A histidine on a helix of the target, a GIY-YIG domain-containing protein from Pseudomonadota, was held from two sides by the starting antibody Fv: one hydrogen bond came from a glutamate, another from the backbone of CDR-H3. Every structure and binding verdict here came from computation, with no experiment behind it.

Target: MQKQPCVYFLSSVNKNALYIGVTSNLKKRVWLHKSNAVNGFSKRYQTHELIYFELYSTMDLAIAREKQVKKWRRQWKNELVDTHNPEWLDLYLSL

Starting Fv: VH: QVHLQQSGAELMKPGASVKISCKATGYTFTNYAIEWVKQRPGHGLEWLGEILPRIGITHYNEKFKGKATFTTDTSSNTAYMQLSSLTSEDSAVYYCSRSRLLVAMEYWGQGTSVTVSS VL: DIVMTQATPSIPVTPGESVSISCRSNKSLTHGNGLTFLYWFLQRPGQSPRLLIFRASNRASGVPDRFSGSGSGTAFTLRISRVEAADVGIYFCLQSLQRPPTFGAGTKLELK

Predicted starting complex, target first:
């Protein structure tokens, strides 16, 4: 099974909460979030909409990117999404 | 109509710098990434990097980091690329293009030829 | 970086023929069930590239249905049925799975 390291953003329906994560299996990980099988922030704030992701060759690169992006101010995170997915569409069914 | 209008051809001396513009019309400039691409005979097409126009977040191809610098002016809907310390290897046609996550490089500028004479 | 290979640099065609252009990657461009980060562009003489096919098989707006893309994993094909004179130019594939995005060297389609 070939891993697909990626950084991903989840949003609440009202766009007020963003969750940033890293995984090697995006479809499975987003499904777990949508089913509330992941404790913590995502379950508490219902961040279930996959609005952005970036693919990398290794988990080390994805983790480094995730750490970088987590430190950004909210407006920088918003620009990344606004630019690449301007309608903030849930991309999950495209996976 | 989405349109990307680039500045005209440049004839430059080695060691100089040049700044290429890409003016966007027909869409909300701050909602899409601008990507830069280099084309040379024998080397094909090479991605230089991207800029996100609203705040100016950049992501460079490591091969061109330090050579190319991207900026934007959101008041004029214009993206810029500066090439520094020009050499003959920088002689090429440079394109801007508009991208988003699931549809890369959907629209392209007409290209800007840069010629570095010895 | 992912290496994109277009093994055939030039294909001569007669108008009305069908032609296939191949592109291979040294790593799979498909992950999971849905997304294949492979794109096809046409650059006509003296023009900038034009997007034809995004994500392996989806035609871009305004692209005739005689252009079709197929393939997955590491092997991809652009098929052009009933080639016209306007189809002359260089066809490039692009992967955007992994940064940096990378292009094939191109396949020139030219009239016999």
């Amino acid at each position: 099974m070939q891993k697909q390291p990626c950084v991903y953003f989840l949003s609440s329906v009202n766009k007020n909460a963003l969750y940033i994560g890293v995984t090697s299996n995006l479809k499975k990980r987003v499904w777990l979030h949508k089913s509330n099988a992941v404790n913590g922030f995502s379950k508490r704030y219902q961040t279930h909409e996959l609005i952005y992701f970036e693919l990398y060759s290794t988990m080390d690169l994805a983790i480094a990117r995730e750490k970088q992006v987590k430190k950004w101010r909210r407006q920088w995170k918003n620009e990344l999404v606004d630019t690449h997915n301007p309608e903030w569409l849930d991309l999950y069914l495209s996976l | 109509q989405v349109h990307l209008q680039q500045s005209g051809a440049e004839l430059m001396k080695p060691g100089a710098s040049v700044k290429i513009s890409c003016k966007a019309t027909g869409y909300t400039f701050t909602n899409y990434a601008i990507e830069w691409v280099k084309q040379r005979p024998g080397h094909g097409l090479e991605w230089l990097g991207e800029i996100l126009p609203r705040i100016g977040i950049t992501h460079y191809n490591e091969k061109f980091k330090g050579k190319a610098t991207f900026t934007t002016d959101t008041s004029s809907n214009t993206a810029y690329m500066q090439l520094s310390s020009l050499t003959s290897e920088d002689s090429a046609v440079y394109y801007c293009s508009r991208s988003r996550l699931l549809v890369a490089m959907e629209y392209w500028g007409q290209g800007t030829s840069v010629t570095v004479s010895s | 970086d992912i290496v994109m290979t277009q093994a055939t640099p030039s294909i001569p065609v007669t108008p009305g023929e069908s032609v296939s252009i191949s592109c291979r990657s040294n790593k799979s461009l498909t992950h999971g069930n849905g997304l294949t980060f492979l794109y096809w562009f046409l650059q006509r003489p003296g023009q900038s590239p034009r997007l034809l096919i995004f994500r392996a098989s989806n035609r871009a707006s305004g692209v005739p249905d005689r252009f079709s893309g197929s393939g997955s994993g590491t092997a991809f094909t652009l098929r052009i049925s009933r080639v016209e004179a306007a189809d002359v130019g260089i066809y490039f594939c692009l992967q955007s799975l992994q940064r940096p995005p990378t292009f094939g060297a191109g396949t020139k389609l030219e009239l016999k």

Numbering runs sequentially along each chain. Antibody residues are marked VH or VL, and unmarked residues belong to the target. That histidine was His84, and its partners were VH Glu50 and VH Leu101. Nearby, CDR-H2 lay along the helix bearing Trp76 and Glu79, while VL covered the strand residues Phe53 and Leu55. Each candidate was compared with the parent sequence, the best design up to that point.

## Candidate 1: VH 31 and 101

With VH Asn31Gly and VH Leu101Met, predicted engagement with the target intensified. VH Met101 kept leucine's contacts with Tyr52, Phe53 and His84, reached Leu91, and added a hydrogen bond to His84, perhaps helped by its longer, flexible side chain. VH Gly31 gave up asparagine's contact with Pro86, and VH Arg54 moved its salt bridge from Asp82 to Glu79. Neither substitution could be credited alone, and both entered the parent sequence.

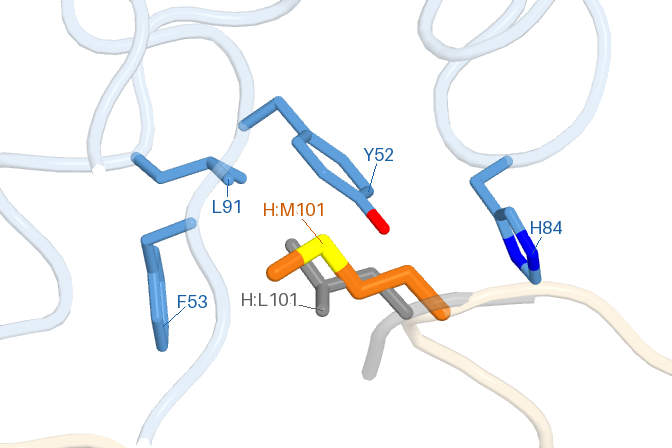
VH Leu101Met beside Tyr52, Phe53, His84 and Leu91, with the old side chain gray, the new one orange and target residues blue. Dashes in these pictures mark polar contacts in a single prediction; only those that persist from model to model count as bonds in the text.

## Candidate 2: VH 30, 35 and 54

Incorporating VH Thr30Tyr, Glu35His and Arg54His sharply reduced predicted affinity, leaving no reliable model of the complex. The first two positions had only grazed the target, but VH Arg54 had paired with Glu79. Histidine, shorter and mostly uncharged, probably could not replace that salt bridge.

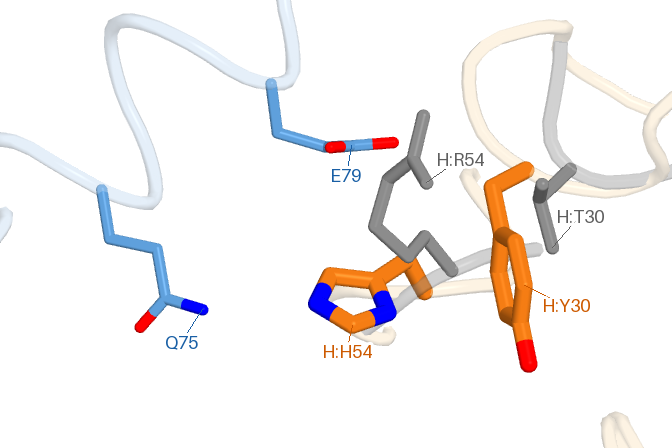
VH Thr30Tyr and Arg54His near Gln75 and Glu79, laid onto the parent's pose.

## Candidate 3: VH 52 and VL 35

The VH Leu52Thr, VL Leu35Met variant was expected to bind far less tightly than the parent sequence, and its placement was uncertain. VH Leu52 had rested against Glu79, Leu80 and Thr83, and VL Leu35 against Ser94. A small, polar threonine may have covered the helix poorly.

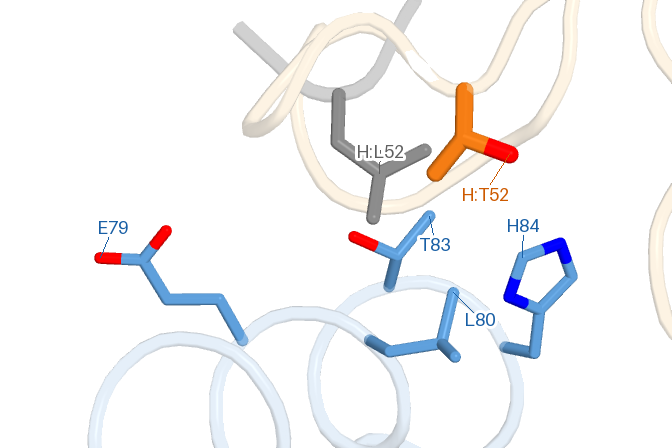
VH Leu52Thr with Glu79, Leu80, Thr83 and His84.

## Candidate 4: VH 54 and 103

One would have expected the VH Arg54Gln, Val103Ile variant to bind much more weakly. No convincing pose emerged. VH Val103 had made no consistent contact, so suspicion fell on the glutamine, which can hydrogen-bond but offers Glu79 no positive charge.

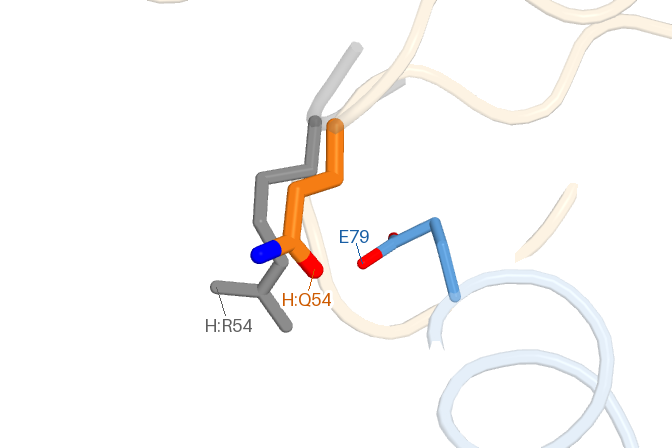
VH Arg54Gln near Glu79, superimposed on the parent's pose.

## Candidate 5: VH 52, VH 100 and VL 34

Our calculations indicated that VH Leu52Phe, VH Arg100Lys and VL Gly34Ser strongly disfavored complex formation, with no dependable binding mode. Phenylalanine kept VH 52 hydrophobic but may have fitted the helix poorly. The other substitutions altered a contact with Pro86 and a glycine skimming Ser94 and Leu95, so the cause stayed open.

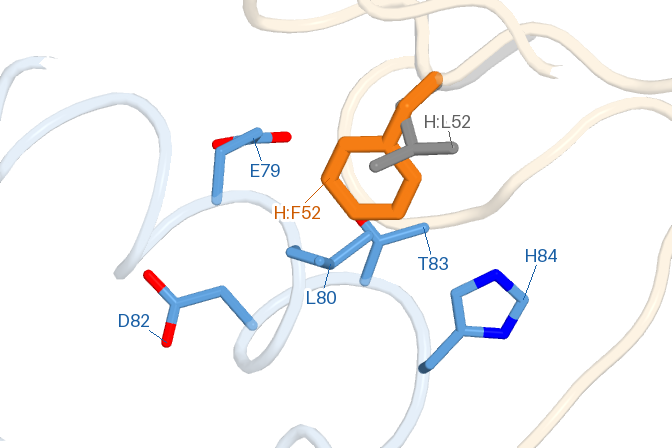
VH Leu52Phe near Glu79, Leu80, Asp82, Thr83 and His84, laid onto the parent's pose.

## Candidate 6: VH 100 and VL 35

VH Arg100Tyr with VL Leu35Asp was predicted to leave the antibody far less able to bind, and it could not be placed with confidence. Tyrosine replaced the flexible arginine beside Pro86 with a rigid ring. Aspartate put a charge where leucine had lain against Ser94, near the target's negative C-terminus. Either could have hurt.

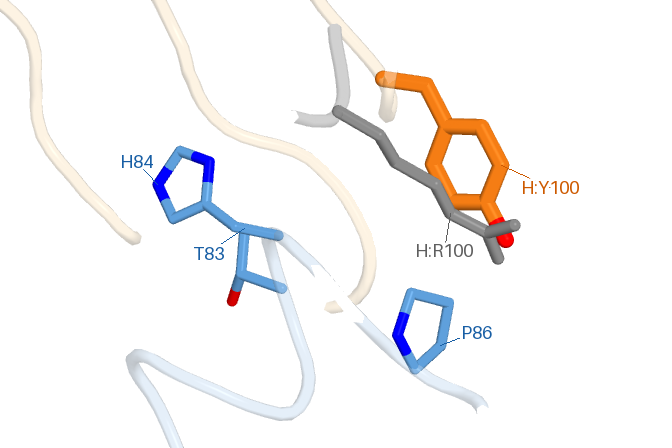
VH Arg100Tyr beside Thr83, His84 and Pro86.

## Candidate 7: VH 55 and VL 28

With VH Ile55Arg and VL Ser28Arg, modelled engagement faded steeply and the pose became unreliable. VL Ser28 had only brushed Gln4, whereas VH Ile55 had nestled against Trp76 and Glu79. Despite that nearby acid, a compact hydrophobic side chain may have suited the spot better than arginine.

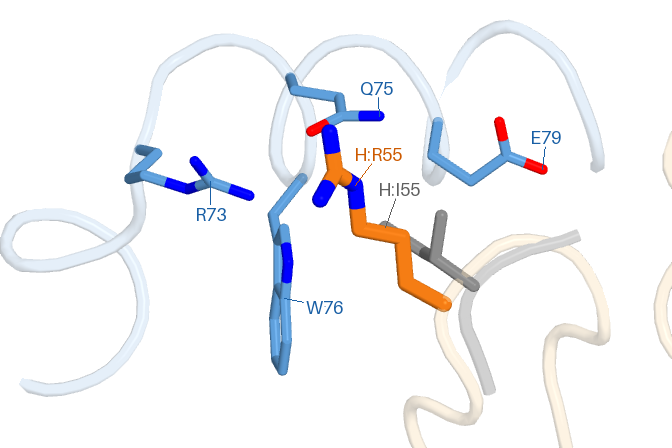
VH Ile55Arg near Arg73, Gln75, Trp76 and Glu79, overlaid on the parent's pose.

## Candidate 8: VH 33, VH 101 and VL 33

Incorporating VH Ala33Leu, VH Met101Leu and VL Asn33Val greatly lowered predicted affinity and left the interface unresolved. The starting design had accommodated VH Leu101, so the reversion seemed an incomplete explanation. VH Leu33 may have crowded Thr83 and His84, or VL Val33 may have disturbed asparagine's backbone hydrogen bond with Leu95.

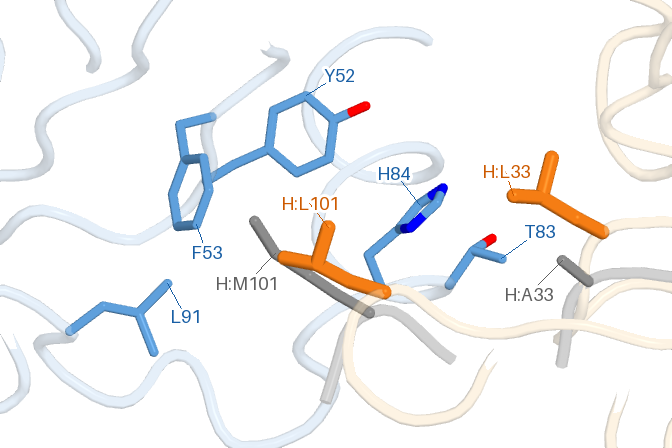
VH Met101Leu and Ala33Leu with Tyr52, Phe53, Thr83, His84 and Leu91.

## Candidate 9: VH 54 and 101

The VH Arg54Ala, Met101Pro variant was expected to bind far less tightly, with no trustworthy pose. Alanine could not form the Glu79 salt bridge. Proline lacks both a backbone NH and methionine's reach, which probably compromised the hold on His84 and its hydrophobic neighbors.

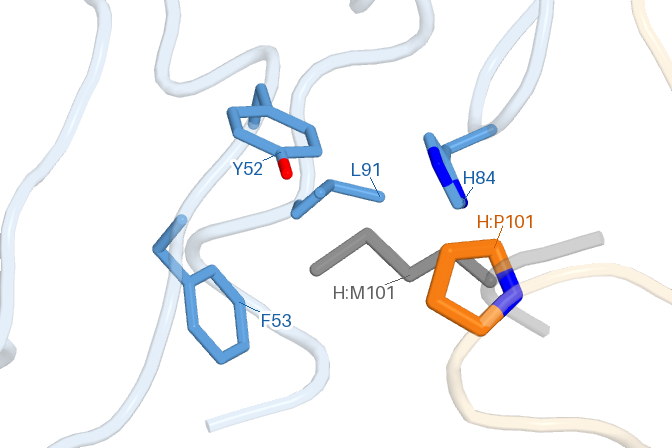
VH Met101Pro with Tyr52, Phe53, His84 and Leu91.

## Candidate 10: VL 32

One would have expected the VL Gly32Phe variant to bind much more tightly. Glycine had scarcely reached Lys27 and Leu95, while the new ring settled against Leu26, Lys27 and Tyr92, apparently burying an unused, largely hydrophobic patch. VL His31 gained contact with Phe53, and VL Asn33 switched its hydrogen bond from the backbone of Leu95 to that of Leu91. This lone substitution joined the parent sequence.

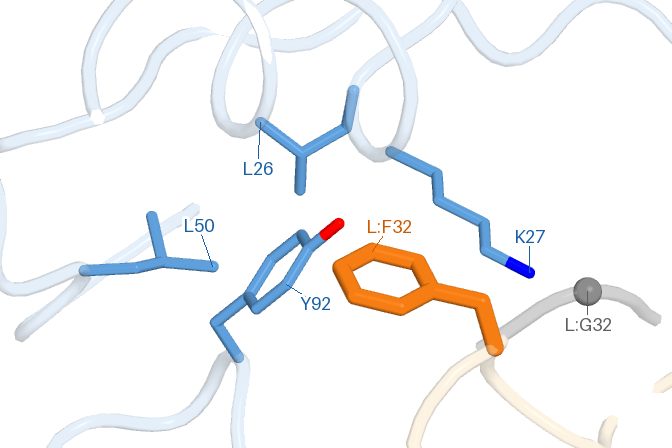
VL Gly32Phe against Leu26, Lys27, Leu50 and Tyr92, with the old binder laid onto the new pose.

## Candidate 11: VL 32, 35 and 97

Our calculations indicated that VL Phe32Leu, Leu35Pro and Leu97Phe strongly disfavored complex formation. VL Leu32 made a backbone hydrogen bond with Lys27 but lost the ring's packing, plausibly the main cost. VL Pro35 touched Ser94 instead of Leu95, and VL Asn33 let go of Leu91. VL Phe97 kept Leu55 and added Gln4, without making up the difference.

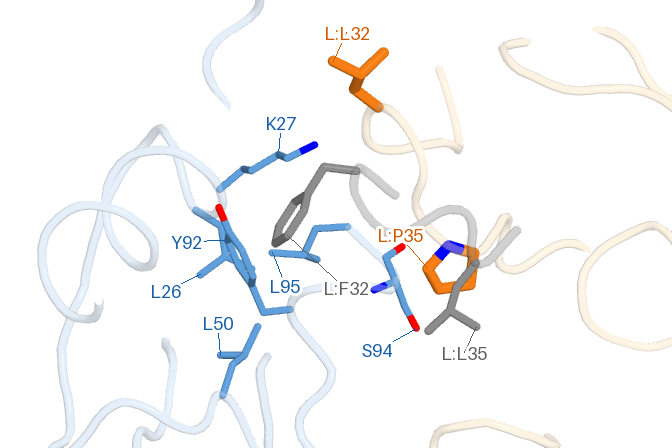
VL Phe32Leu and Leu35Pro with Leu26, Lys27, Leu50, Tyr92, Ser94 and Leu95.

## Candidate 12: VH 32, 52 and 102

VH Tyr32Ile, Leu52Ile and Leu102Ile were predicted to leave the antibody much less able to bind, and no clear pose was found. Of the three, only VH Leu52 had made substantial contact, with Leu80 and Thr83. Isoleucine is the same size but branches nearer the backbone, hinting that shape mattered there.

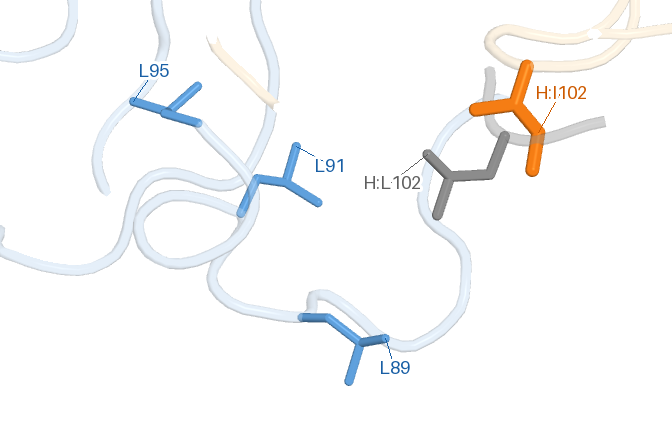
VH Leu102Ile near Leu89, Leu91 and Leu95.

## Candidate 13: VH 100, VL 32 and VL 99

With VH Arg100Ser, VL Phe32Thr and VL Arg99Glu, predicted engagement fell drastically and the complex became uncertain. Smaller side chains probably sacrificed packing at Pro86 and around Tyr92. VL Arg99 had sat close to the like-charged Arg65, but it also touched Glu54, so reversing its charge may merely have exchanged one repulsion for another.

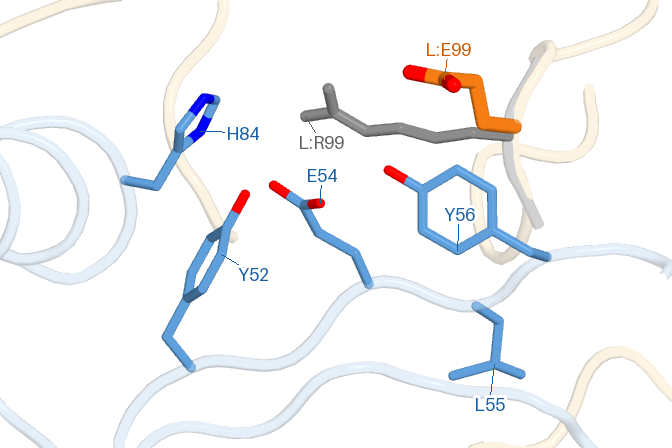
VL Arg99Glu near Tyr52, Glu54, Leu55, Tyr56 and His84, placed on the parent's pose.

## Candidate 14: VH 32, VH 52 and VL 31

Incorporating VH Tyr32Ser, VH Leu52Val and VL His31Gln cut predicted affinity severely, with no credible binding mode. VH Tyr32 had been marginal to the interface. Valine shortened the side chain facing Leu80 and Thr83, and glutamine removed a ring from beside Phe53, both plausible losses.

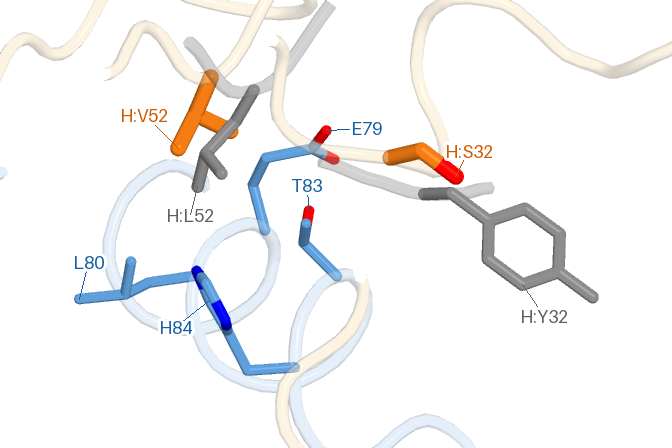
VH Leu52Val and Tyr32Ser with Glu79, Leu80, Thr83 and His84.

## Candidate 15: VH 59

The VH His59Trp variant was expected to bind less tightly than the parent sequence. Histidine had touched both Tyr56 and Arg65, and tryptophan kept only Arg65. Contacts from VH Ile55 to Gln75 and from VL Gln98 to Ser57 also disappeared, suggesting that the larger ring nudged the interface out of place.

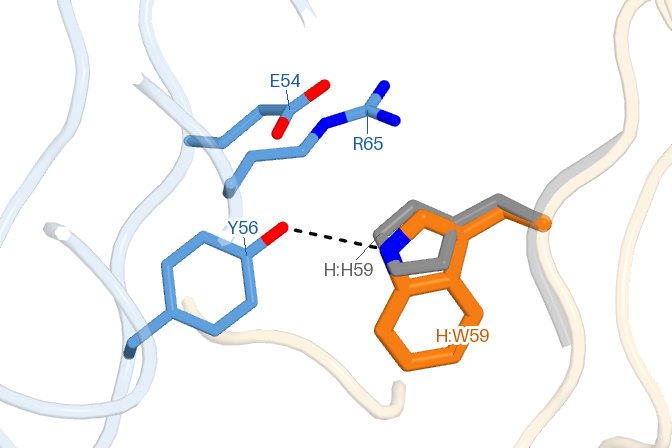
VH His59Trp beside Glu54, Tyr56 and Arg65.

## Candidate 16: VH 99, VL 31 and VL 101

One would have expected the VH Ser99Gly, VL His31Phe, VL Pro101Ala variant to bind more tightly. VL Phe31 kept histidine's contact with Phe53 and added Leu26 and Leu50, nonpolar partners that suit its ring. The other two positions made no consistent contact before or after, though they could have contributed through loop shape. VH Arg100 gained a hydrogen bond to the Thr83 backbone, while VH Met101 lost Leu91 and its backbone-to-backbone bond with His84. All three substitutions were kept.

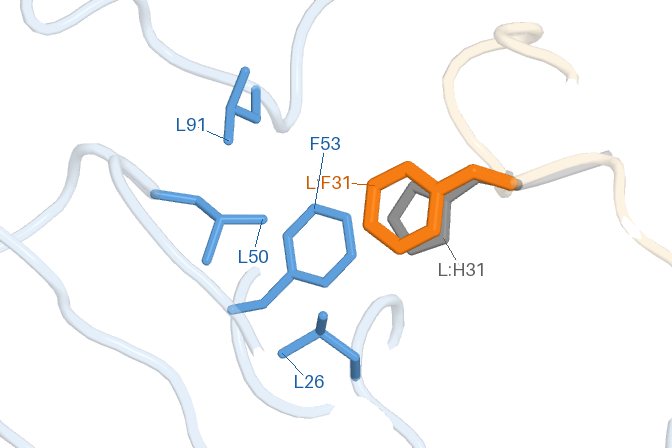
VL His31Phe against Leu26, Leu50, Phe53 and Leu91.

## What the target asks of a binder

Candidate 16 was the best design overall, with a confidently modelled interface and far stronger predicted binding than the start. It carried VH Asn31Gly, Ser99Gly and Leu101Met, plus VL His31Phe, Gly32Phe and Pro101Ala.

Final Fv: VH: QVHLQQSGAELMKPGASVKISCKATGYTFTGYAIEWVKQRPGHGLEWLGEILPRIGITHYNEKFKGKATFTTDTSSNTAYMQLSSLTSEDSAVYYCSRGRMLVAMEYWGQGTSVTVSS VL: DIVMTQATPSIPVTPGESVSISCRSNKSLTFFNGLTFLYWFLQRPGQSPRLLIFRASNRASGVPDRFSGSGSGTAFTLRISRVEAADVGIYFCLQSLQRPATFGAGTKLELK

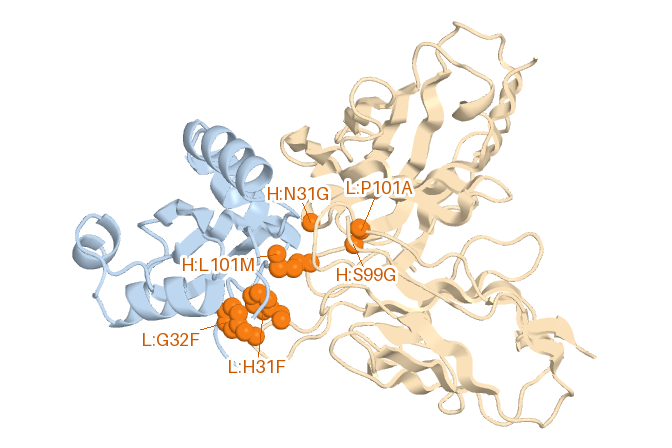
The final complex, with the target pale blue, the binder pale orange and side chains that differ from the start as orange spheres.

The predictions favored aromatic coverage of the patch formed by Leu26, Leu50, Phe53 and Tyr92. Phenylalanine at VL 32 had the clearest support, and another at VL 31 extended the coverage. Around His84, the best models kept VH Glu50 as a hydrogen-bond partner, with VH Arg100 and Met101 packed alongside. The helix appeared to want a positive charge at VH 54 for Glu79, and aliphatic side chains at VH 52, 55 and 57. On the strand, VL Leu97 covered Leu55 and VL Arg99 paired with Glu54.

The predictions argued against tryptophan at VH 59 and against shrinking VL Phe32. Every candidate that replaced VH Leu52, Arg54 or Arg100 also fared badly, even with similar side chains. Those replacements always came with other substitutions, so they are reasons for caution rather than proof that each residue is essential.